# Tuning an antibody against the CI repressor

The target is the CI repressor from Acetobacteraceae: MAYTTYMTHDPLKDVIAKVGGVSELAKHLRITSQAVSQWKKIPLNRLIEVERITGIDRTRLRPELAHLFRREESQP

The starting antibody Fv, with VH and VL each numbered sequentially, is: VH: EVQLLESGGDLIQPGGSLRLSCAASGVTLSDYHMSWVRQAPGKGLEWVSIIWITGLTSYADSVKGRFTISRDNSKNTLYLQMHSLRAEDTAVYYCARSEKDMGMDVWGKGTTVTVSS VL: DIVMTQSPSFLSASVGDRVTITCRASQGVRYDLAWYQQKPGKAPKLLIQAASTLQSGVPSRFSGSGSGTEFTLTISSLQPEDFATYYCQQDHVRPVTFGQGTKVEIK

Folding the sequences together gives this model.
């Protein structure tokens, strides 16, 4: 079984791992960790800031909205 | 054109303090994540500390509580303040710039810290 | 912490050889892996980031592949200037960690 296909990672969890935790992400964004903990997806008004902090391209952060971006390739 | 130059490495006794500097040219440090990475003689690379573009800081467990990373944007200079130095802190210390994907694409030449008992 | 283990630690090769270095992560790091070259007395030089993205000015004989836990750096035809120590590095999970290094020596 191809576990990587079924275990597609949540972009929010990847962001949290890269910065070192929910509290660390909250500090970077100057919001409460409780607010970050309530997120299911990274809010649209935070995409540019999160991309700047983590280097994770916005098409990876919100892949369902990739058609609204100019398809800038930032991954191999 | 983008250049990082470390200074402040020295021979120091255990328990001593030292401040390393990393002067940047051709780049504005506050636009990037900046890290210190060290290499003990004959050993591999060890990440020490980062200051993120947001100003937040993180440290390796081996230096936490003893080292402080900071930057002075008006001087375009990164610092590593080291206290309670130990023999195992002996290394060449590099400053490095991270951009997209957090790879360190610009490195200084390094400055040598020797902590001798 | 994610442990990065390189294989081999030492490698002896001749000019013109195809060289492959592997890097194994103790946990999946997606494609968040970089490769560095370091020559004696010099700072490391970034060769590849994001597992396979070749940095500007790096010769095309260098290539990277892999994802998750297994990664390779390949030098298709080793040149005299390629004798160096090579390091992998993950940046998927804080803290950032490096492999122990692979020294490539002339045979």
């Amino acid at each position: 079984m191809a576990y990587t296909t079924y275990m597609t990672h949540d972009p929010l969890k990847d962001v949290i791992a890269k910065v070192g935790g929910v509290s660390e992400l909250a500090k970077h964004l100057r919001i409460t960790s409780q607010a970050v903990s309530q997120w299911k997806k990274i809010p649209l008004n935070r995409l540019i800031e999160v991309e700047r902090i983590t280097g994770i391209d916005r098409t990876r952060l919100r892949p369902e909205l990739a058609h609204l971006f100019r398809r800038e390739e930032s991954q191999p | 054109e983008v250049q990082l130059l470390e200074s402040g490495g020295d021979l120091i006794q255990p328990g001593g303090s030292l401040r390393l500097s990393c002067a940047a040219s051709g780049v504005t440090l506050s636009d990037y994540h900046m890290s210190w990475v060290r290499q003990a003689p004959g050993k591999g690379l060890e990440w020490v500390s980062i200051i993120w573009i947001t100003g937040l800081t993180s440290y390796a467990d081996s230096v936490k509580g003893r080292f402080t990373i900071s930057r002075d944007n008006s001087k375009n200079t990164l610092y590593l303040q080291m206290h309670s130095l130990r023999a195992e802190d002996t290394a060449v210390y590099y400053c490095a710039r991270s951009e997209k994907d957090m790879g360190m694409d610009v490195w200084g030449k390094g400055t040598t810290v020797t902590v001798s008992s | 912490d994610i442990v990065m283990t390189q294989s081999p630690s030492f490698l002896s090769a001749s000019v013109g050889d195809r060289v492959t270095i592997t890097c194994r992560a103790s946990q999946g790091v997606r494609y968040d892996l970089a490769w560095y070259q370091q020559k004696p007395g010099k700072a490391p030089k970034l060769l590849i980031q994001a597992a396979s993205t070749l940095q500007s000015g790096v010769p095309s004989r260098f290539s990277g592949s892999g994802s998750g836990t297994e990664f390779t750096l390949t030098i298709s035809s080793l040149q005299p200037e390629d004798f160096a120590t090579y390091y992998c590095q993950q940046d998927h999970v804080r803290p950032v960690t490096f492999g122990q290094g692979t020294k490539v020596e002339i045979k």

All structures and outcomes here are computed predictions about the interface, not measurements.

## VL CDR1 and VH CDR2

In the starting design, VL R30 hydrogen-bonds to target H9, forms a salt bridge with target D14 and rests against both. Does VL R30D make this a better binder? No, it is predicted to be far worse. The variant has no reliable placement on the target, plausibly because reversing the charge turns attraction to D14 into repulsion. The starting design remains the parent sequence, on which the next trial builds.

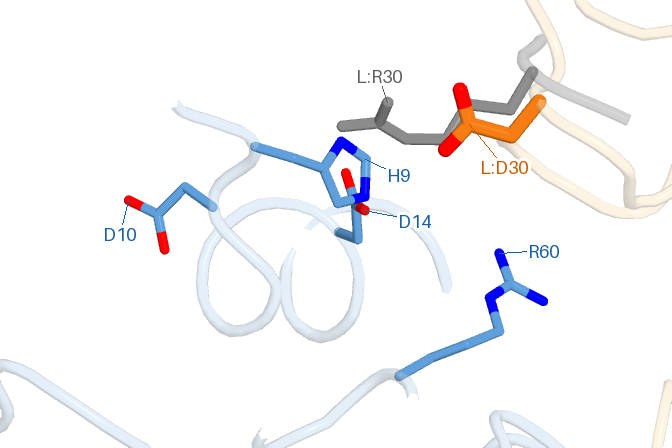
VL R30D near target H9, D10, D14 and R60, with the old side chain gray, the new one orange and target residues blue. Only one of the repeated predictions is pictured each time, with dashes for its possible hydrogen bonds; the discussion ignores those that don't recur across predictions.

Consider VH T54V with VL T53S. VH T54 hydrogen-bonds to target H28 and touches target I53, while VL T53 has no steady contact. Does the pair raise, lower or preserve binding? It lowers predicted binding sharply and is dropped. No convincing complex emerges. Valine has threonine's shape without its hydroxyl, so the missing hydrogen bond is a likely cause, though the VL change may contribute.

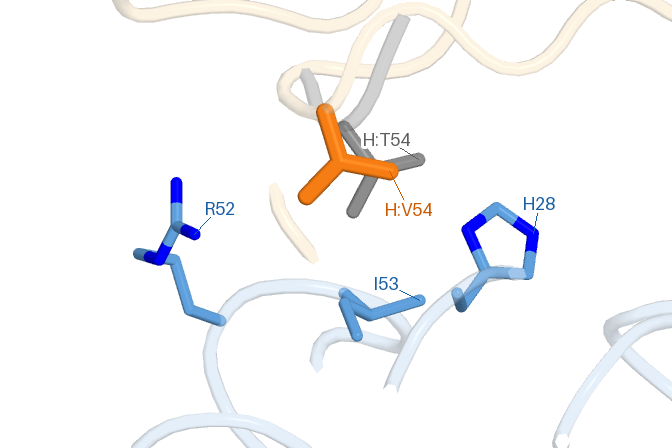
VH T54V, overlaid on the parent pose, near target H28, R52 and I53.

VL Y31 makes no consistent contact with the target. Is VL Y31D tolerated without loss of affinity? Yes, predicted affinity is about unchanged. The aspartate gains a salt bridge with target R60, but the cost of drawing two charges out of water may cancel the benefit. The parent sequence keeps its tyrosine.

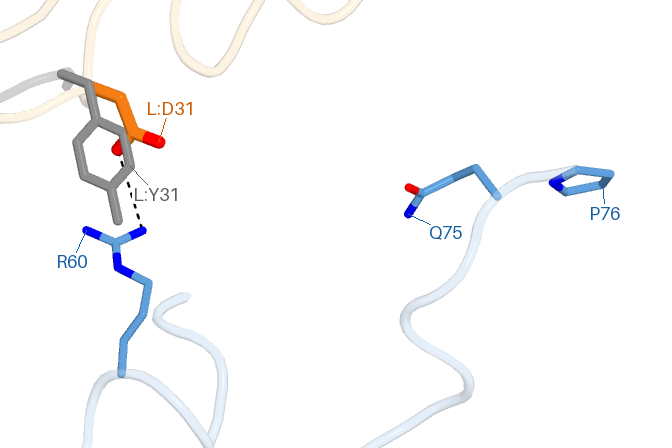
VL Y31D with target R60, Q75 and P76.

VH L56 lies against target K27 and H28, and VL R94 makes a backbone-to-backbone hydrogen bond with target A17. With VH L56W and VL R94V, would the complex be more or less stable? Much less stable, in the prediction, so neither is kept. The antibody finds no clear binding position. Tryptophan may be too bulky, or valine's branching may disturb the VL backbone; this trial cannot separate the two.

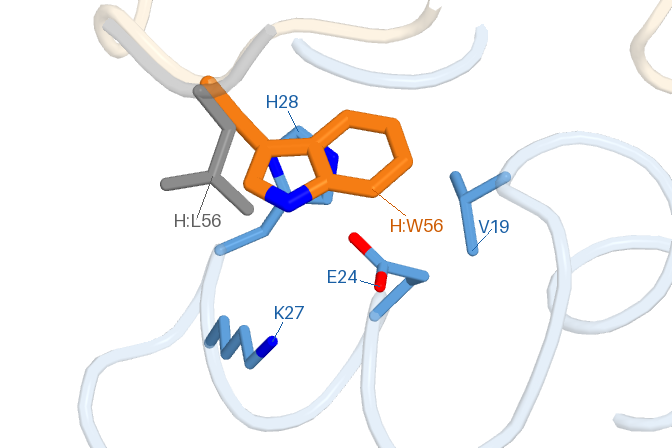
VH L56W, superimposed on the parent pose, with target V19, E24, K27 and H28.

VH L56I alters that same leucine beside target K27 and H28. Is this version a better binder than the parent sequence? Yes, it is predicted to be better, and it becomes the parent sequence. Isoleucine touches the same two residues, so the contacts alone don't explain the gain. Moving the side chain's branch closer to the backbone may give a snugger fit.

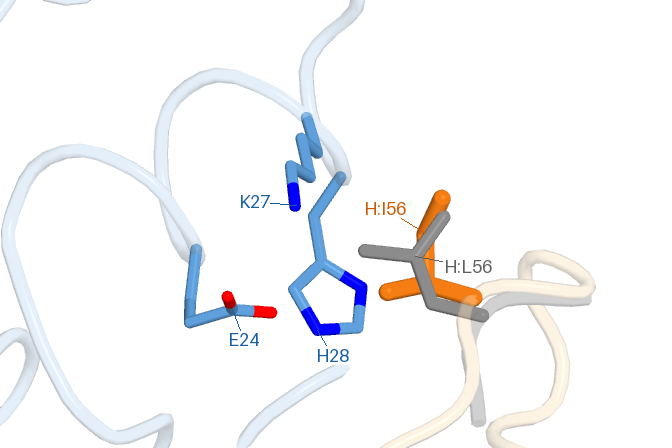
VH L56I beside target E24, K27 and H28.

## The CDR3 loops and their neighbors

VH W52 nestles against target V19, H28 and I53, and VL V93 touches target A17. Do VH W52F and VL V93L make a better binder? No, the prediction is for a far worse one, and both are discarded. No dependable bound structure results. Phenylalanine may be too small to span the tryptophan's largely hydrophobic patch, although the longer leucine could also crowd A17.

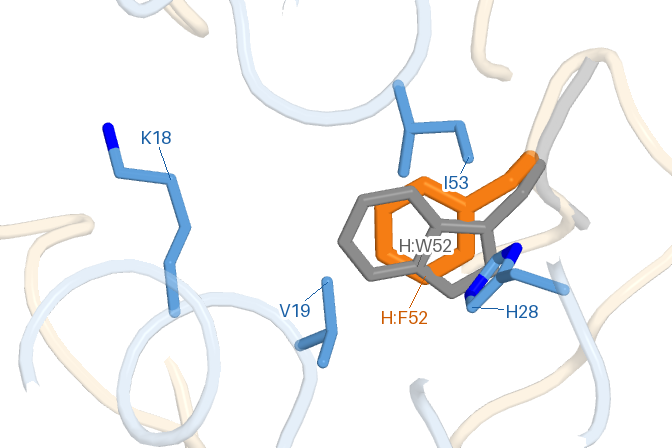
VH W52F, placed on the parent pose, among target K18, V19, H28 and I53.

Take VH D101R with VL R30Y. VH D101 only grazes target G55, while VL R30 has its salt bridge to target D14. Does binding rise, fall or hold? Predicted binding rises, and both changes enter the parent sequence.

VL Y30 now lies against target H9 and R60, and VH R101 still just brushes G55. The D14 bridge is gone, as is one between VL D32 and target K18. An aromatic ring can pack well against the flat groups of histidine and arginine, which may outweigh those losses, but neither change is tested alone.

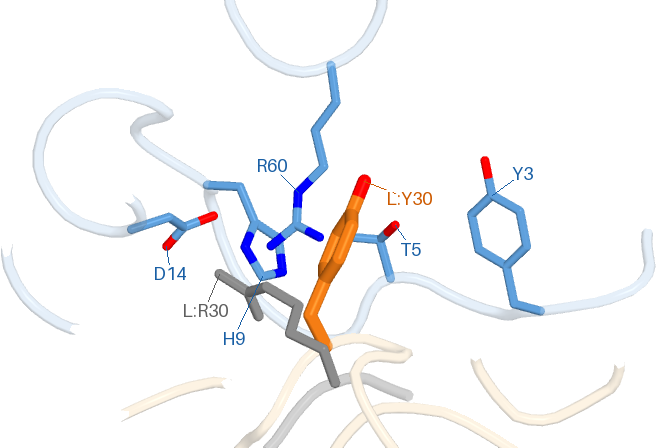
VL R30Y with target Y3, T5, H9, D14 and R60.

VH K100 makes only glancing contact with target G55. VL R94 hydrogen-bonds to the backbone of target A17 and K18 and touches target G20. Are VH K100G and VL R94L tolerated without loss of affinity? Yes, and predicted affinity even improves, so both join the parent sequence.

VL L94 keeps the backbone bond to A17 and settles against target V19, a natural hydrophobic partner. VH G100 skims target K18 and the stretch from R52 to G55. Its neighbor VH R101 now presses on G55, despite sitting near the like charges of target K18 and R60. The gain could come from leucine's packing, from glycine letting the loop approach, or both.

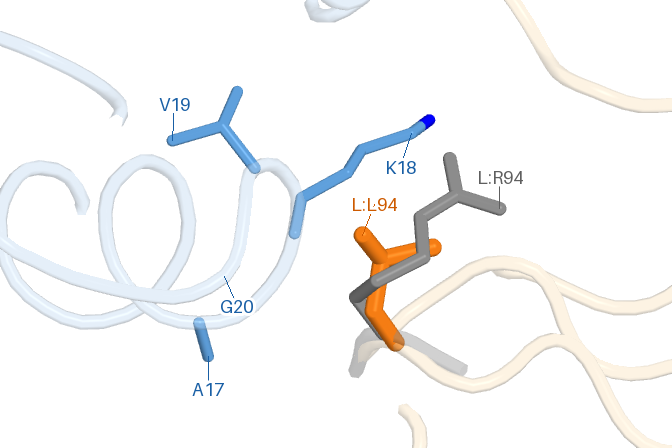
VL R94L alongside target A17, K18, V19 and G20.

VH I56 rests on target K27 and H28, and VL D32 now forms a salt bridge with target R60. Would VH I56P and VL D32L leave the complex more or less stable? Far less stable, as modelled, and the parent sequence stands. The variant cannot be placed with any certainty. Proline may distort the VH backbone, and leucine removes a negative charge from a positive neighborhood; either could be responsible.

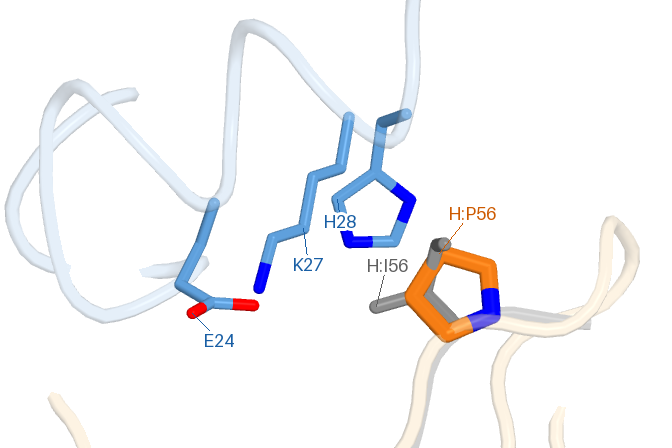
VH I56P, overlaid on the parent pose, near target E24, K27 and H28.

## VL CDR3 along the target helix

VL D91 holds target K18 through a salt bridge and a hydrogen bond from its own backbone, while VL V93 touches target A17. Is a version with VL D91E and VL V93A better than the parent sequence? No, they are predicted to be on par, so neither change is kept. These contacts all survive, and VL H92 gains a backbone hydrogen bond with K18. Keeping the charge at VL 91 may matter more than the side chain's length.

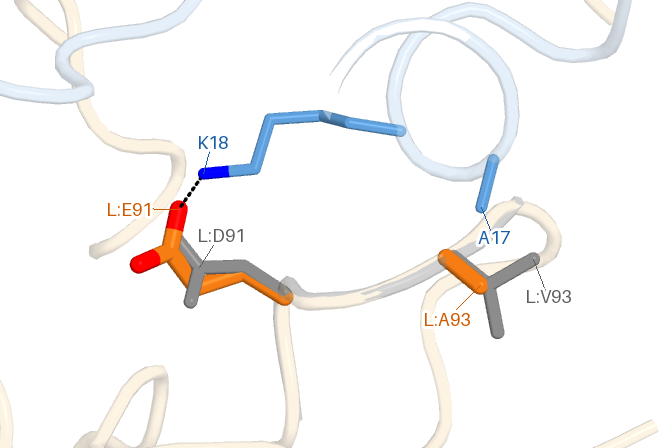
VL D91E and VL V93A with target A17 and K18.

VL H92 leans on target D14, and VH I56 on target K27 and H28. Do VH I56V and VL H92F improve the binder? No, predicted binding is much the same, and the parent sequence stays. Both replacements keep their partners, probably because they preserve shape: valine branches like isoleucine, and phenylalanine supplies another flat ring.

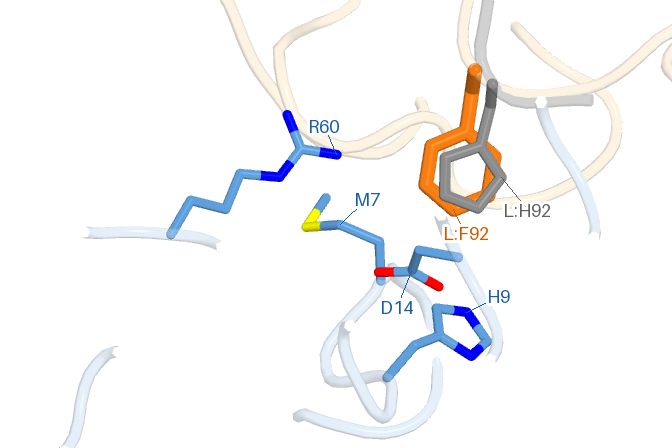
VL H92F near target M7, H9, D14 and R60.

Now consider VL H92F with VL V93A, at the residues touching target D14 and A17 respectively. Does this pairing raise, lower or preserve binding? It preserves predicted binding and is not adopted. VL F92 reaches target H9 as well as D14, and VL A93 still meets A17. The added contact brings no clear benefit, suggesting some latitude at these positions.

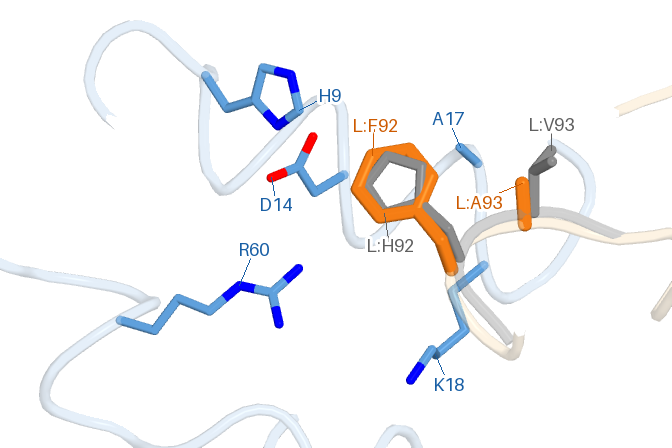
VL H92F and VL V93A with target H9, D14, A17, K18 and R60.

## Around target H9 and H28

VL Y30 sits against target H9 and R60, while VL L94 touches target V19 and bonds to the backbone of target A17. Can VL Y30R and VL L94R restore the starting arginines without loss of affinity? No, predicted affinity falls, and the parent sequence is retained.

VL R30 regains its salt bridge with target D14, and VL R94 keeps the backbone bond but shifts from V19 to target G20. VH M102 also loses contact with target K18. The recovered bridge apparently cannot repay the lost packing.

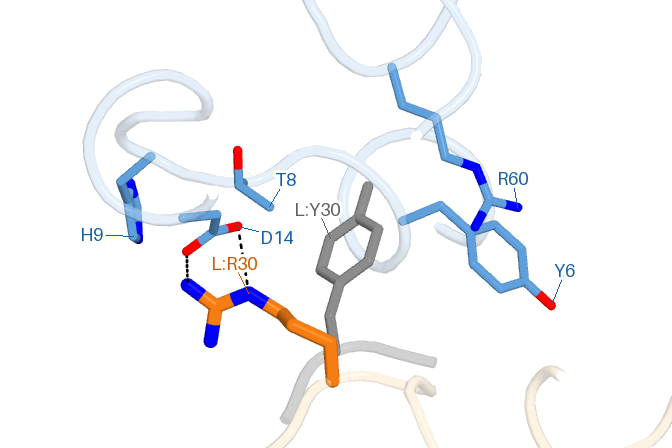
VL Y30R among target Y6, T8, H9, D14 and R60.

VH T54 hydrogen-bonds to target H28 and touches target I53, while VL Y30 covers target H9 and R60. If VH T54K and VL Y30G went in, would the complex be more or less stable? It is predicted to be much less stable, and both are rejected. No well-defined binding arrangement appears. Lysine may not fit the threonine's niche, and glycine leaves nothing in place of the ring, so both are suspects.

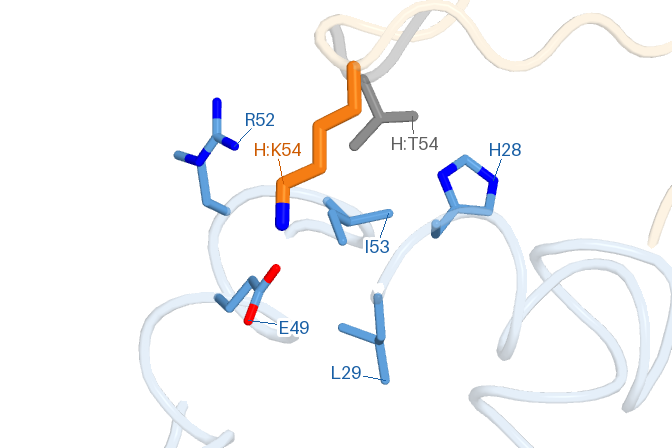
VH T54K, superimposed on the parent pose, with target H28, L29, E49, R52 and I53.

VH I53 contacts target R52, and VL V93 contacts target A17. Does a version with VH I53T and VL V93T bind better than the parent sequence? No, their predicted binding is similar, and nothing is carried forward. VH T53 loses steady contact, while VL T93 stays on A17 and VL H92 gains hydrogen bonds to target D14 and the backbone of target K18. The gains and losses may cancel, or each may be small.

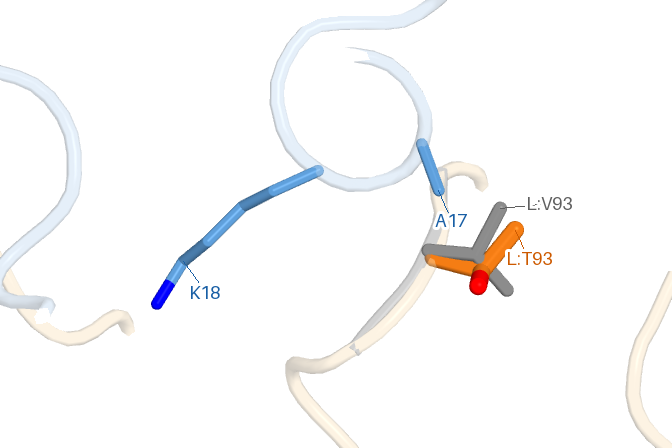
VL V93T beside target A17 and K18.

VL Y30 and VL Y31 both lie against target R60, with Y30 also reaching target H9. Do VL Y30K and VL Y31W make a better binder? No, a worse one is predicted, so the tyrosines stay. VL W31 still touches R60, but VL K30 forms a salt bridge with target D14 instead, and VH M102 loses target K18. This echoes the return to arginine and points toward the loss of Y30, though tryptophan may share the blame.

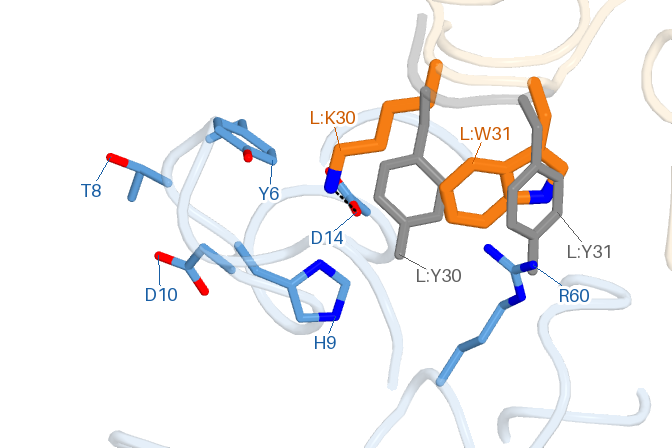
VL Y30K and VL Y31W near target Y6, T8, H9, D10, D14 and R60.

## What this target wants from a binder

The best design carries VH L56I, K100G and D101R with VL R30Y and R94L, and is predicted to bind far better than the start.

Its sequence is: VH: EVQLLESGGDLIQPGGSLRLSCAASGVTLSDYHMSWVRQAPGKGLEWVSIIWITGITSYADSVKGRFTISRDNSKNTLYLQMHSLRAEDTAVYYCARSEGRMGMDVWGKGTTVTVSS VL: DIVMTQSPSFLSASVGDRVTITCRASQGVYYDLAWYQQKPGKAPKLLIQAASTLQSGVPSRFSGSGSGTEFTLTISSLQPEDFATYYCQQDHVLPVTFGQGTKVEIK

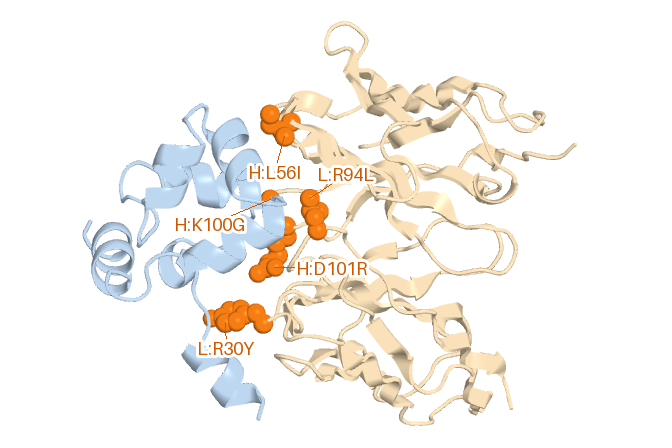
The final complex, with the target pale blue, the binder pale orange and side chains that differ from the start as orange spheres.

The predictions favor close packing around target V19, K27, H28 and I53: tryptophan at VH 52, a small hydrogen-bonding threonine at VH 54, and isoleucine or valine at VH 56. VH H33 adds a hydrogen bond to the target I53 backbone, though no trial varies it.

In VL, they favor tyrosine at 30 against target H9 and R60, leucine at 94 against target V19, and acidic residues at 32 and 91 facing target R60 and K18. Glycine at VH 100 and arginine at VH 101 accompany predicted gains, while VL 92, VL 93 and VH 53 accept some variation.

The predictions argue against aspartate at VL 30, and against trading its ring for a salt bridge. They also discourage shrinking VH W52, removing the hydroxyl of VH T54, or putting tryptophan or proline at VH 56. Most of these lessons rest on paired changes; the firmest, each tested alone, are the predicted benefit of VH L56I and the large cost of VL R30D.